# Side-chain changes in a minibinder against a Bdellovibrio response regulator

The site on this response regulator, from an unclassified Bdellovibrio, mixes aromatic and aliphatic side chains with charges of both signs. A binder must cover the nonpolar surface while accommodating the polar groups around it. Every structure and outcome here is computed, and none is measured.

Target sequence: MESTERPEPRSLAIHLIEDDDDHAGIVVRLLARAASSSSVERSKDGVEAIEYLEQKKQEEKRKLPDLILLDLKLPKKDGHEVLQYIKEDPILHSIPVVILSTSDAESDRTRAYELYANSYLVKPLELGSFKDLTDEIVRYWGIWNIPAAEKKQNGSNGINGAKPNGSVSESRP

Starting binder sequence: DELIELLEEAIKKYRESGRTLYLPTVDENGIPGPKKIDMKGKTDEEVLKEMEDLLSNYPSEEQKIIAVRFFLLQ

Predicted complex (target, then binder):
């Protein structure tokens, strides 16, 4: 059985939008444990989050987050407004947004999905369950690009030219 | 086979709870987006077919199984 079909989870640039310092600290620590090669940038409110994303869009080497973890209850600018801003933006809309909320109310969940959240997750009360949740987030989103790669390798999964040099610069013909 | 069993479990779960079924999918360009599946008035077979069609944009069975477990059956 071949291990080339199971690429390692890639490092993620994660943008955490969370106003509660204690919740943010837990999430950052658990993510660092789950994916030590991933980075986390945190915004404390919706205004800060939008300013950060606008700055990232304008950089010459547009290094956008790979994943946004968003708490809907934010001061200054509501998390629903932040979500809408992201998903209506022609550049940002393809970034996965995972809601991480204390609420399990169906109306909150439905509203988030109507604004095109990619997932709605309820923060577990127990730390062990919270660790499991962050592990799953990293595992799922860390292999997100595999779908496109396998689709492009329609029937020729790395057999052609994969060994000799996927990155040869053509210095030797 | 495993995917079908998980999808049947998800259908049962959402019918019993009355919660709206949203399936995070990918479009033909790889852009993720939620899709609502309206189960009212549909048989389990019709719902299952809709779910399978929406999951067809995932490139592997493993990814479909992970998505269903993570988004629907946690």
């Amino acid at each position: 059985m071949e291990s080339t079909e199971r690429p390692e989870p890639r490092s993620l640039a994660i943008h955490l939008i969370e106003d509660d310092d204690d919740h943010a600290g837990i999430v950052v620590r658990l993510l660092a444990r789950a994916a030590s090669s991933s980075s986390v940038e945190r915004s404390k409110d919706g205004v800060e989050a939008i300013e950060y994303l606008e700055q990232k869009k304008q950089e010459e080497k547009r290094k956008l987050p790979d994943l946004i973890l968003l708490d809907l209850k934010l001061p200054k600018k509501d998390g629903h407004e932040v979500l809408q801003y992201i998903k209506e933006d022609p550049i940002l809309h393809s970034i996965p947004v995972v809601i991480l909320s204390t609420s399990d109310a169906e109306s909150d969940r439905t509203r988030a999905y109507e604004l095109y959240a990619n997932s709605y997750l309820v923060k577990p009360l127990e730390l062990g369950s919270f660790k499991d949740l962050t592990d799953e987030i990293v595992r799922y989103w860390g292999i997100w690009n595999i779908p496109a790669a396998e689709k492009k390798q329609n029937g020729s999964n790395g057999i052609n030219g994969a060994k000799p040099n996927g990155s040869v610069s053509e210095s030797r013909p | 086979d495993e995917l079908i069993e998980l999808l049947e479990e998800a259908i049962k779960k959402y019918r019993e709870s009355g919660r709206t079924l949203y399936l995070p999918t990918v479009d033909e360009n790889g852009i993720p987006g939620p899709k609502k599946i309206d189960m009212k008035g549909k048989t389990d077979e019709e719902v299952l077919k809709e779910m399978e069609d929406l999951l067809s944009n995932y490139p592997s069975e493993e990814q479909k199984i992970i998505a269903v477990r993570f988004f629907l059956l946690q």

Residues numbered up to 74 belong to the binder, and all higher numbers to the target. Each mutant is built on and compared with the incumbent, the best design so far.

## Y22P + Y58Q

This mutant ranks worse than the starting design, which remains the incumbent. Pro22, in the first strand, still touches Tyr113, but the neighbouring Thr20 loses its backbone hydrogen bonds to Glu106 and Arg109. Gln58 meets Trp144, giving up the tyrosine's packing and hydrogen bond with Tyr140. Either loss could be responsible.

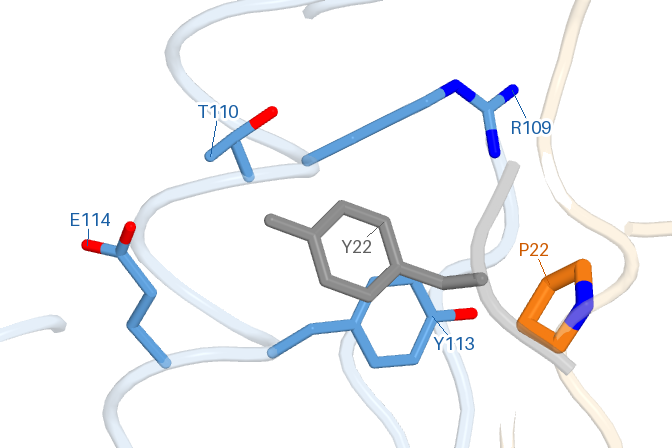
Y22P beside target Arg109, Thr110 and Tyr113, with the old side chain gray, the new one orange and target residues blue. Only one of the repeated predictions is pictured each time, with dashes for its possible hydrogen bonds; the discussion ignores those that don't recur across predictions.

## I31F + L54G

Predicted affinity rises sharply, and both changes are carried forward. In the second strand, Ile31 only grazes Ser94, whereas Phe31 lies against His93, Ser94 and Ala148. The larger ring plausibly covers more of this loop surface. Position 54, in the second helix, has no lasting target contact either way, but the binder moves, so an indirect contribution from glycine remains possible.

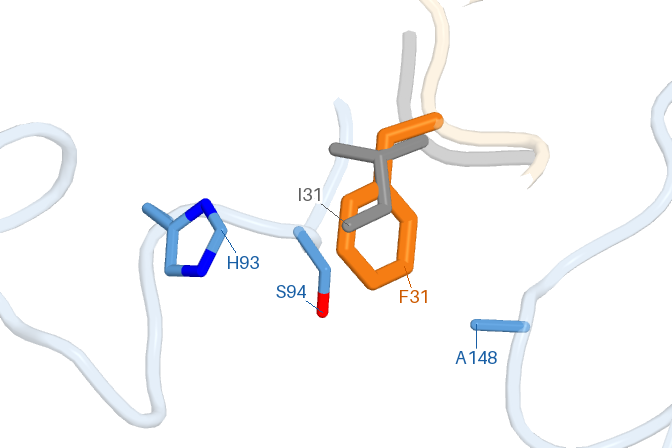
I31F with target His93, Ser94 and Ala148.

## T20M + F70M

The modelled interaction gets weaker, and the incumbent stands. Met20 keeps the loop's backbone hydrogen bonds but lacks the hydroxyl for threonine's additional bond to Glu106. In the third helix, Met70 gains Leu121 and Leu133 while losing Trp141. The missing hydroxyl or the missing ring may account for the decline.

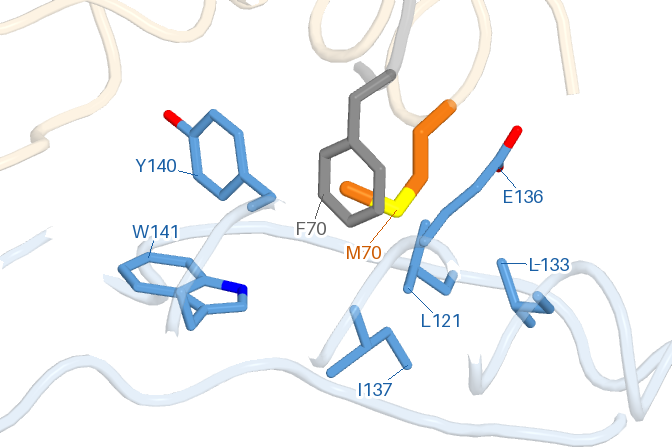
F70M among target Leu121, Leu133, Glu136, Ile137, Tyr140 and Trp141.

## Y14E + Y22V

This pair ranks far worse and is dropped. Position 14, in the first helix, only brushes Arg109, and glutamate forms no salt bridge there. Tyr22 spans Thr110 and Tyr113, while the shorter valine reaches only Tyr113. Reduced coverage of this target helix is a plausible cause, although it is not isolated.

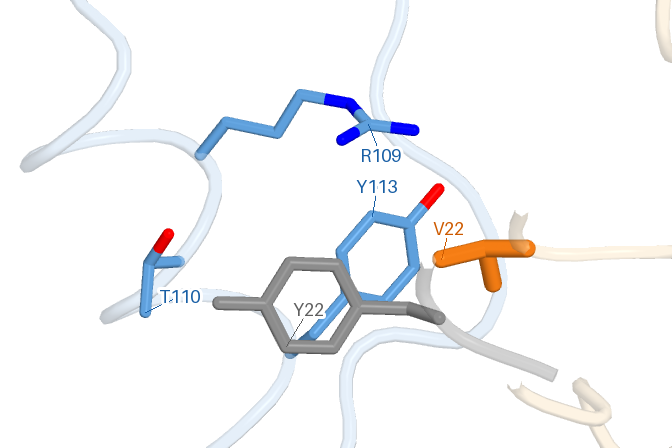
Y22V with target Arg109, Thr110 and Tyr113.

## E62Q + F71W

These third-helix changes are predicted to weaken binding and are not kept. Gln62 loses the contact of Glu62 with Trp144. Phe71 rests against Ser119, Tyr140 and Trp141, but Trp71 finds no steady partner. The binder shifts, suggesting that the larger ring may not fit the same space.

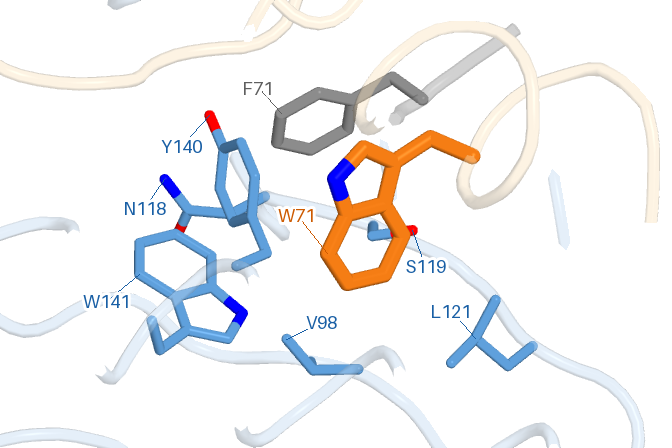
F71W near target Ser119, Tyr140 and Trp141.

## Y22F + E62L

Predicted affinity falls steeply, leaving the incumbent in place. The changes remove the hydroxyl from Tyr22, which lies along Thr110 and Tyr113, and the charge from Glu62, beside Trp144. The mutant has no reliable modelled placement, so contacts cannot show which matters.

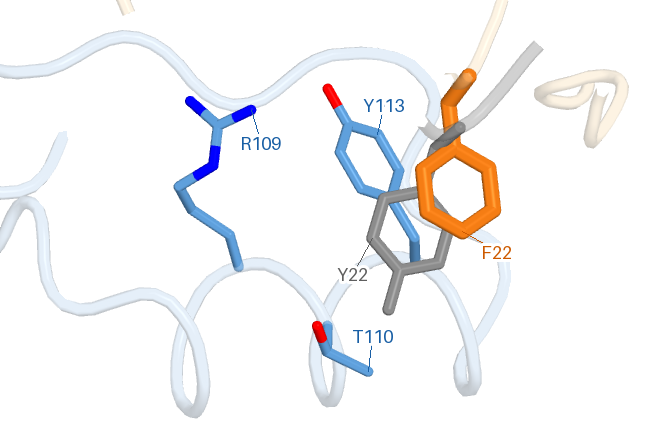
Y22F with target Arg109, Thr110 and Tyr113.

## T43S + F71T

This mutant ranks better and becomes the incumbent. Loop position 43 stays off the interface, and Thr71 gives up the phenylalanine's contacts with Ser119, Tyr140 and Trp141. As the binder resettles, Pro24 and Tyr58 close against Tyr140, and Tyr58 regains its hydrogen bond. A small residue at 71 may permit this fit. However, the Tyr58 contacts also return in the poorer E62Q + F71W mutant, so they cannot alone explain the gain.

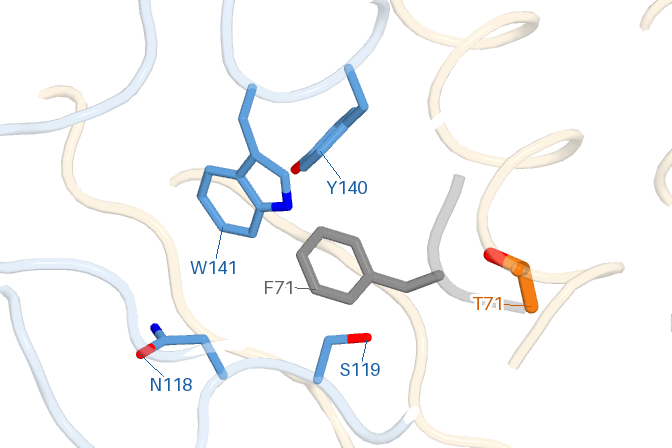
F71T near target Asn118, Ser119, Tyr140 and Trp141.

## N29G + F31M

The ranking is essentially unchanged, and neither change is adopted. Loop position 29 merely skims Lys151 before and after. Phe31 only grazes Ala148 and Lys151 in this incumbent, while Met31 settles against Ser94 and Lys151. Position 31 therefore seems to tolerate a large nonpolar side chain without a ring.

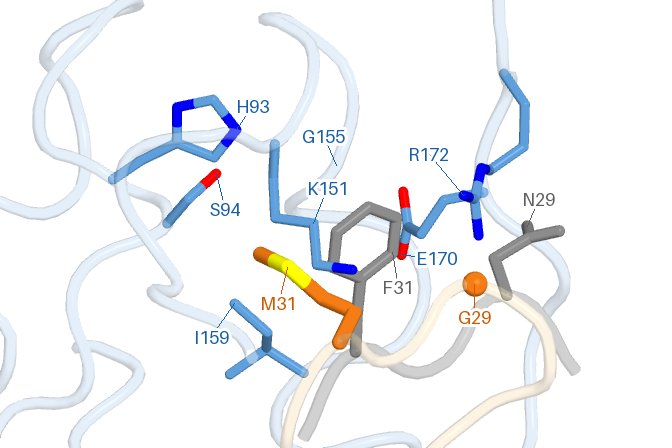
F31M and N29G with target residues including His93, Ser94 and Lys151.

## N57F

The modelled interaction gets stronger, and Phe57 joins the incumbent. Asn57, in the second helix, has no steady partner, whereas phenylalanine reaches Trp144 and Ile159. Phe31 also gains Asn157, and Tyr58 gains Ile143. This change acts alone, and probably helps by placing a nonpolar ring against aromatic and aliphatic surface.

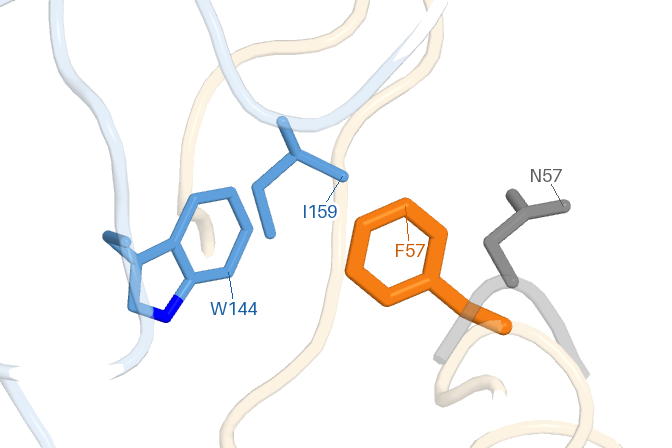
N57F with target Trp144 and Ile159.

## V26M + G30T

The mutant is expected to be a much weaker binder and is set aside. Met26, in the first strand, adds Trp141 to valine's contact with Trp144. In the second strand, Thr30 loses glycine's light touch on Trp144 and Asn157, Phe31 leaves Ser94 and Asn157, and Pro32 loses its backbone hydrogen bond to Asn118. Added bulk at either position may displace this strand.

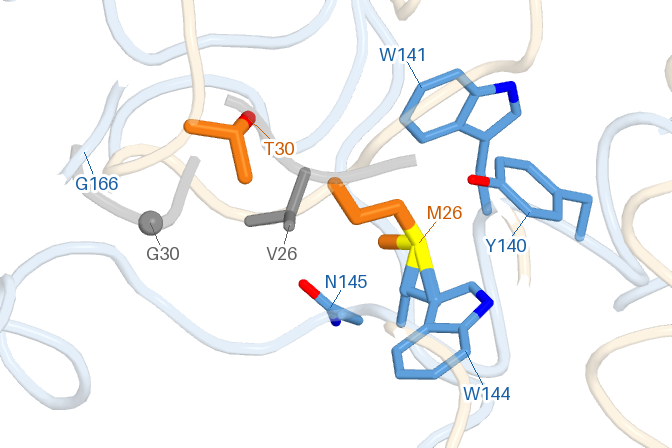
V26M and G30T near target Tyr140, Trp141 and Trp144, with the old binder laid onto the new pose.

## P24T + A67G

The ranking drops sharply, and the incumbent is retained. Pro24 in the first strand and Ala67 in the third helix both lie against Tyr140. No dependable complex is predicted for the mutant. Threonine adds polarity and glycine removes a methyl group, and both loosen the backbone, so either could disturb the fit around that ring.

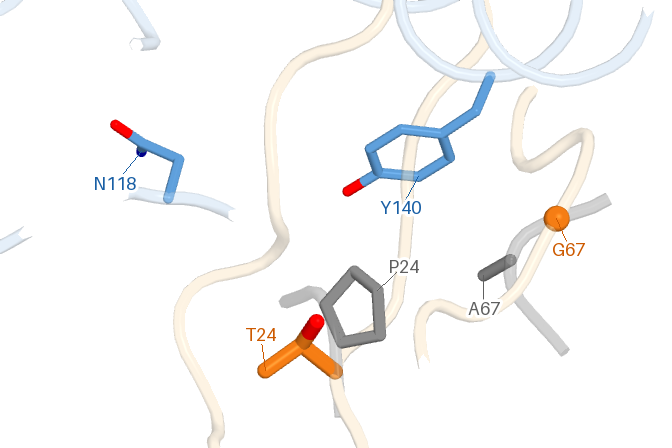
P24T and A67G near target Asn118 and Tyr140, with the mutant laid onto the earlier design's pose.

## K36Q + F57N

Predicted affinity falls, so the pair is discarded. Position 36, in the second strand, has no steady target contact with either side chain. Restoring Asn57 removes the contacts with Trp144 and Ile159, and Tyr58 leaves Ile143. This mirrors N57F and points to the lost ring as the likely cause.

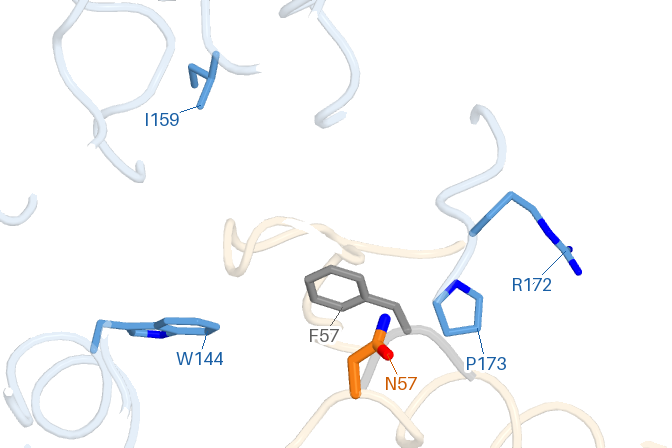
F57N with target Trp144 and Ile159.

## R19W + T25V

Binding is predicted to weaken greatly, and neither change is kept. Trp19 lies against Asp104, Glu106 and Arg109 and removes a like-charge pairing with Arg109, but it forfeits the arginine's hydrogen bond to the Asp104 backbone. Val25, in the first strand, still grazes Tyr140 but no longer Trp144. Phe57 also loses Trp144 and Ile159, which may outweigh any relief of repulsion.

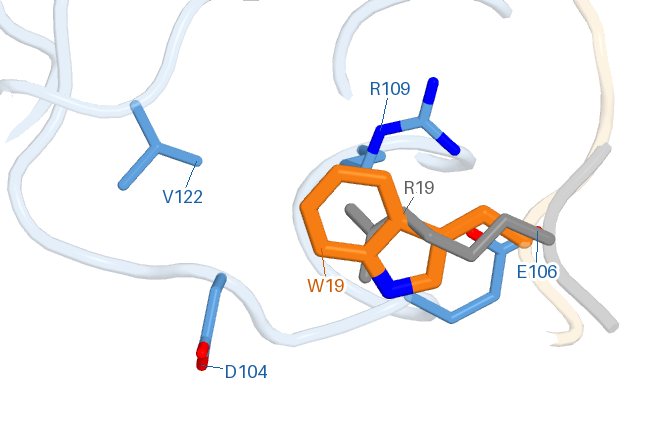
R19W with target Asp104, Glu106 and Arg109.

## Y22P

Alone, this change ranks far worse, so Tyr22 stays. Proline loses the contact with Tyr113, Thr20 loses its backbone and side-chain hydrogen bonds to Glu106, and Arg19 no longer lies against Arg109. Thr20 is also disturbed in Y22P + Y58Q, suggesting that proline distorts the adjoining loop as well as removing an aromatic ring.

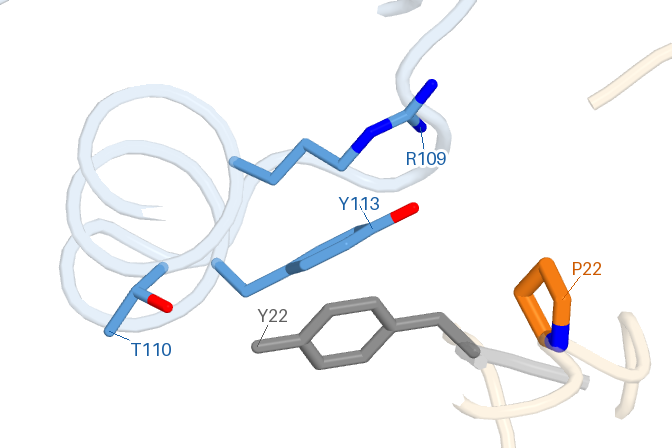
Y22P with target Arg109, Thr110 and Tyr113.

## I66L + F70R

The modelled interaction gets much weaker, and the incumbent holds. Ile66 ordinarily meets Arg139 and Tyr140, while Phe70 sits among Ser119, Leu121, Ile137 and Tyr140. The mutant cannot be placed with confidence. A charge in this largely nonpolar patch is the likelier problem, though leucine's different branching may contribute.

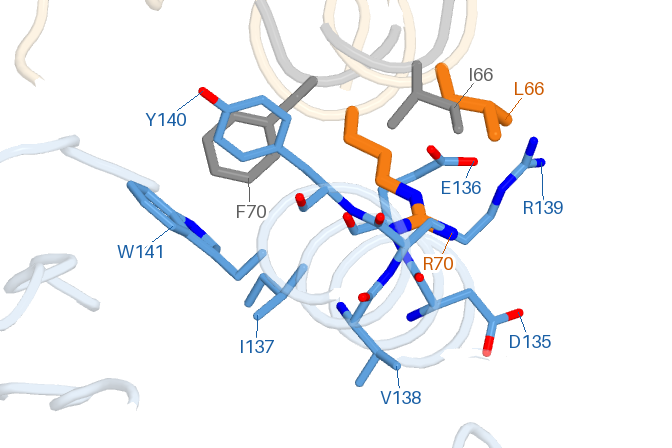
F70R and I66L near target Ile137, Arg139 and Tyr140, with the mutant laid onto the earlier design's pose.

## I66M + L73W

This third-helix pair is expected to give a far weaker binder and is dropped. Met66 keeps Arg139 but trades Tyr140 for Trp144. Trp73 adds Asp132 to leucine's contacts with Leu133 and Glu136. The binder moves and Phe57 loses its partners, so the added reach appears to come at the expense of the wider fit.

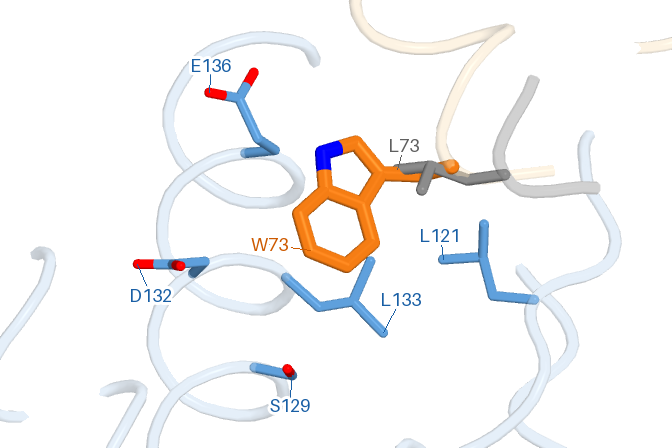
L73W with target Asp132, Leu133 and Glu136.

## F31R + F57N

The mutant ranks worse and is not adopted. Arg31 only brushes Ser94 and Ser156, where phenylalanine lies against Ser94 and Asn157. Asn57 again loses Trp144 and Ile159. That reversion could explain the decline by itself, leaving the effect of arginine uncertain.

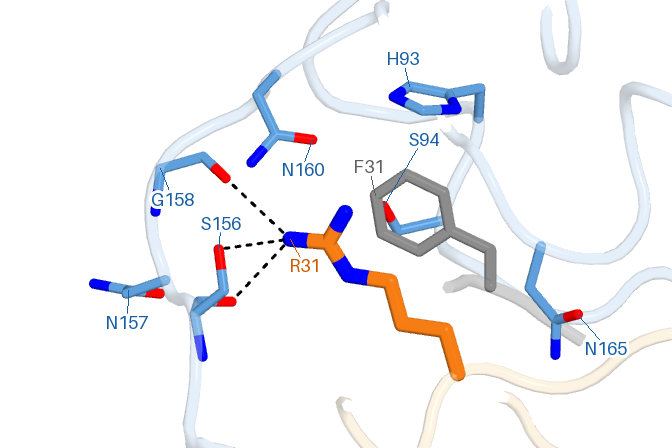
F31R with target Ser94, Ser156 and Asn157.

## What the predictions favor

The best design carries I31F + T43S + L54G + N57F + F71T. It ranks far better than the start, with a confidently predicted interface.

Final binder sequence: DELIELLEEAIKKYRESGRTLYLPTVDENGFPGPKKIDMKGKSDEEVLKEMEDGLSFYPSEEQKIIAVRFTLLQ

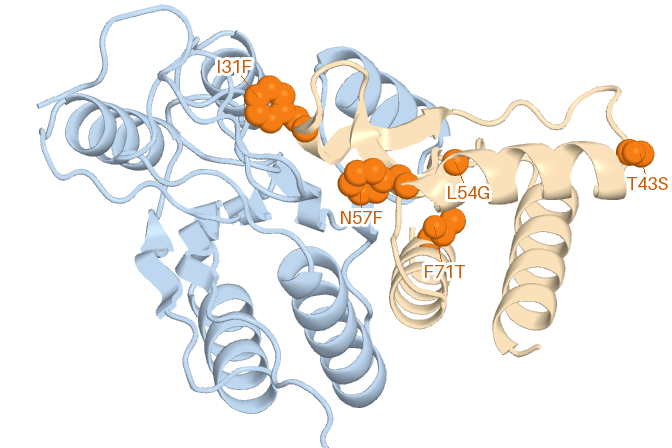
The final complex, with the target pale blue, the binder pale orange and side chains that differ from the start as orange spheres.

The predictions favor close coverage of the target's Tyr140 and Trp144. Binder Pro24, Tyr58, Ile66, Ala67 and Phe70 surround Tyr140, with Tyr58 also supplying a hydrogen bond. Val26, Pro32 and Phe57 cover Trp144, and the ring at 57 is the only gain traced to a single change. Phe70 extends the nonpolar contact to Leu121 and Ile137. A large nonpolar residue appears to suit position 31, and a small one position 71.

The polar edge favors hydrogen bonding from Arg19 to Asp104, from Thr20 to Glu106 and Arg109, and from the Pro32 backbone to Asn118, with Tyr22 against Tyr113.

Proline at 22 is the clearest thing to avoid. Paired changes also caution against a charge at 70, replacing Pro24 or Ala67, and extra bulk at 19, 26, 30, 71 or 73. A larger side chain can gain local contacts while the modelled interface as a whole gets weaker.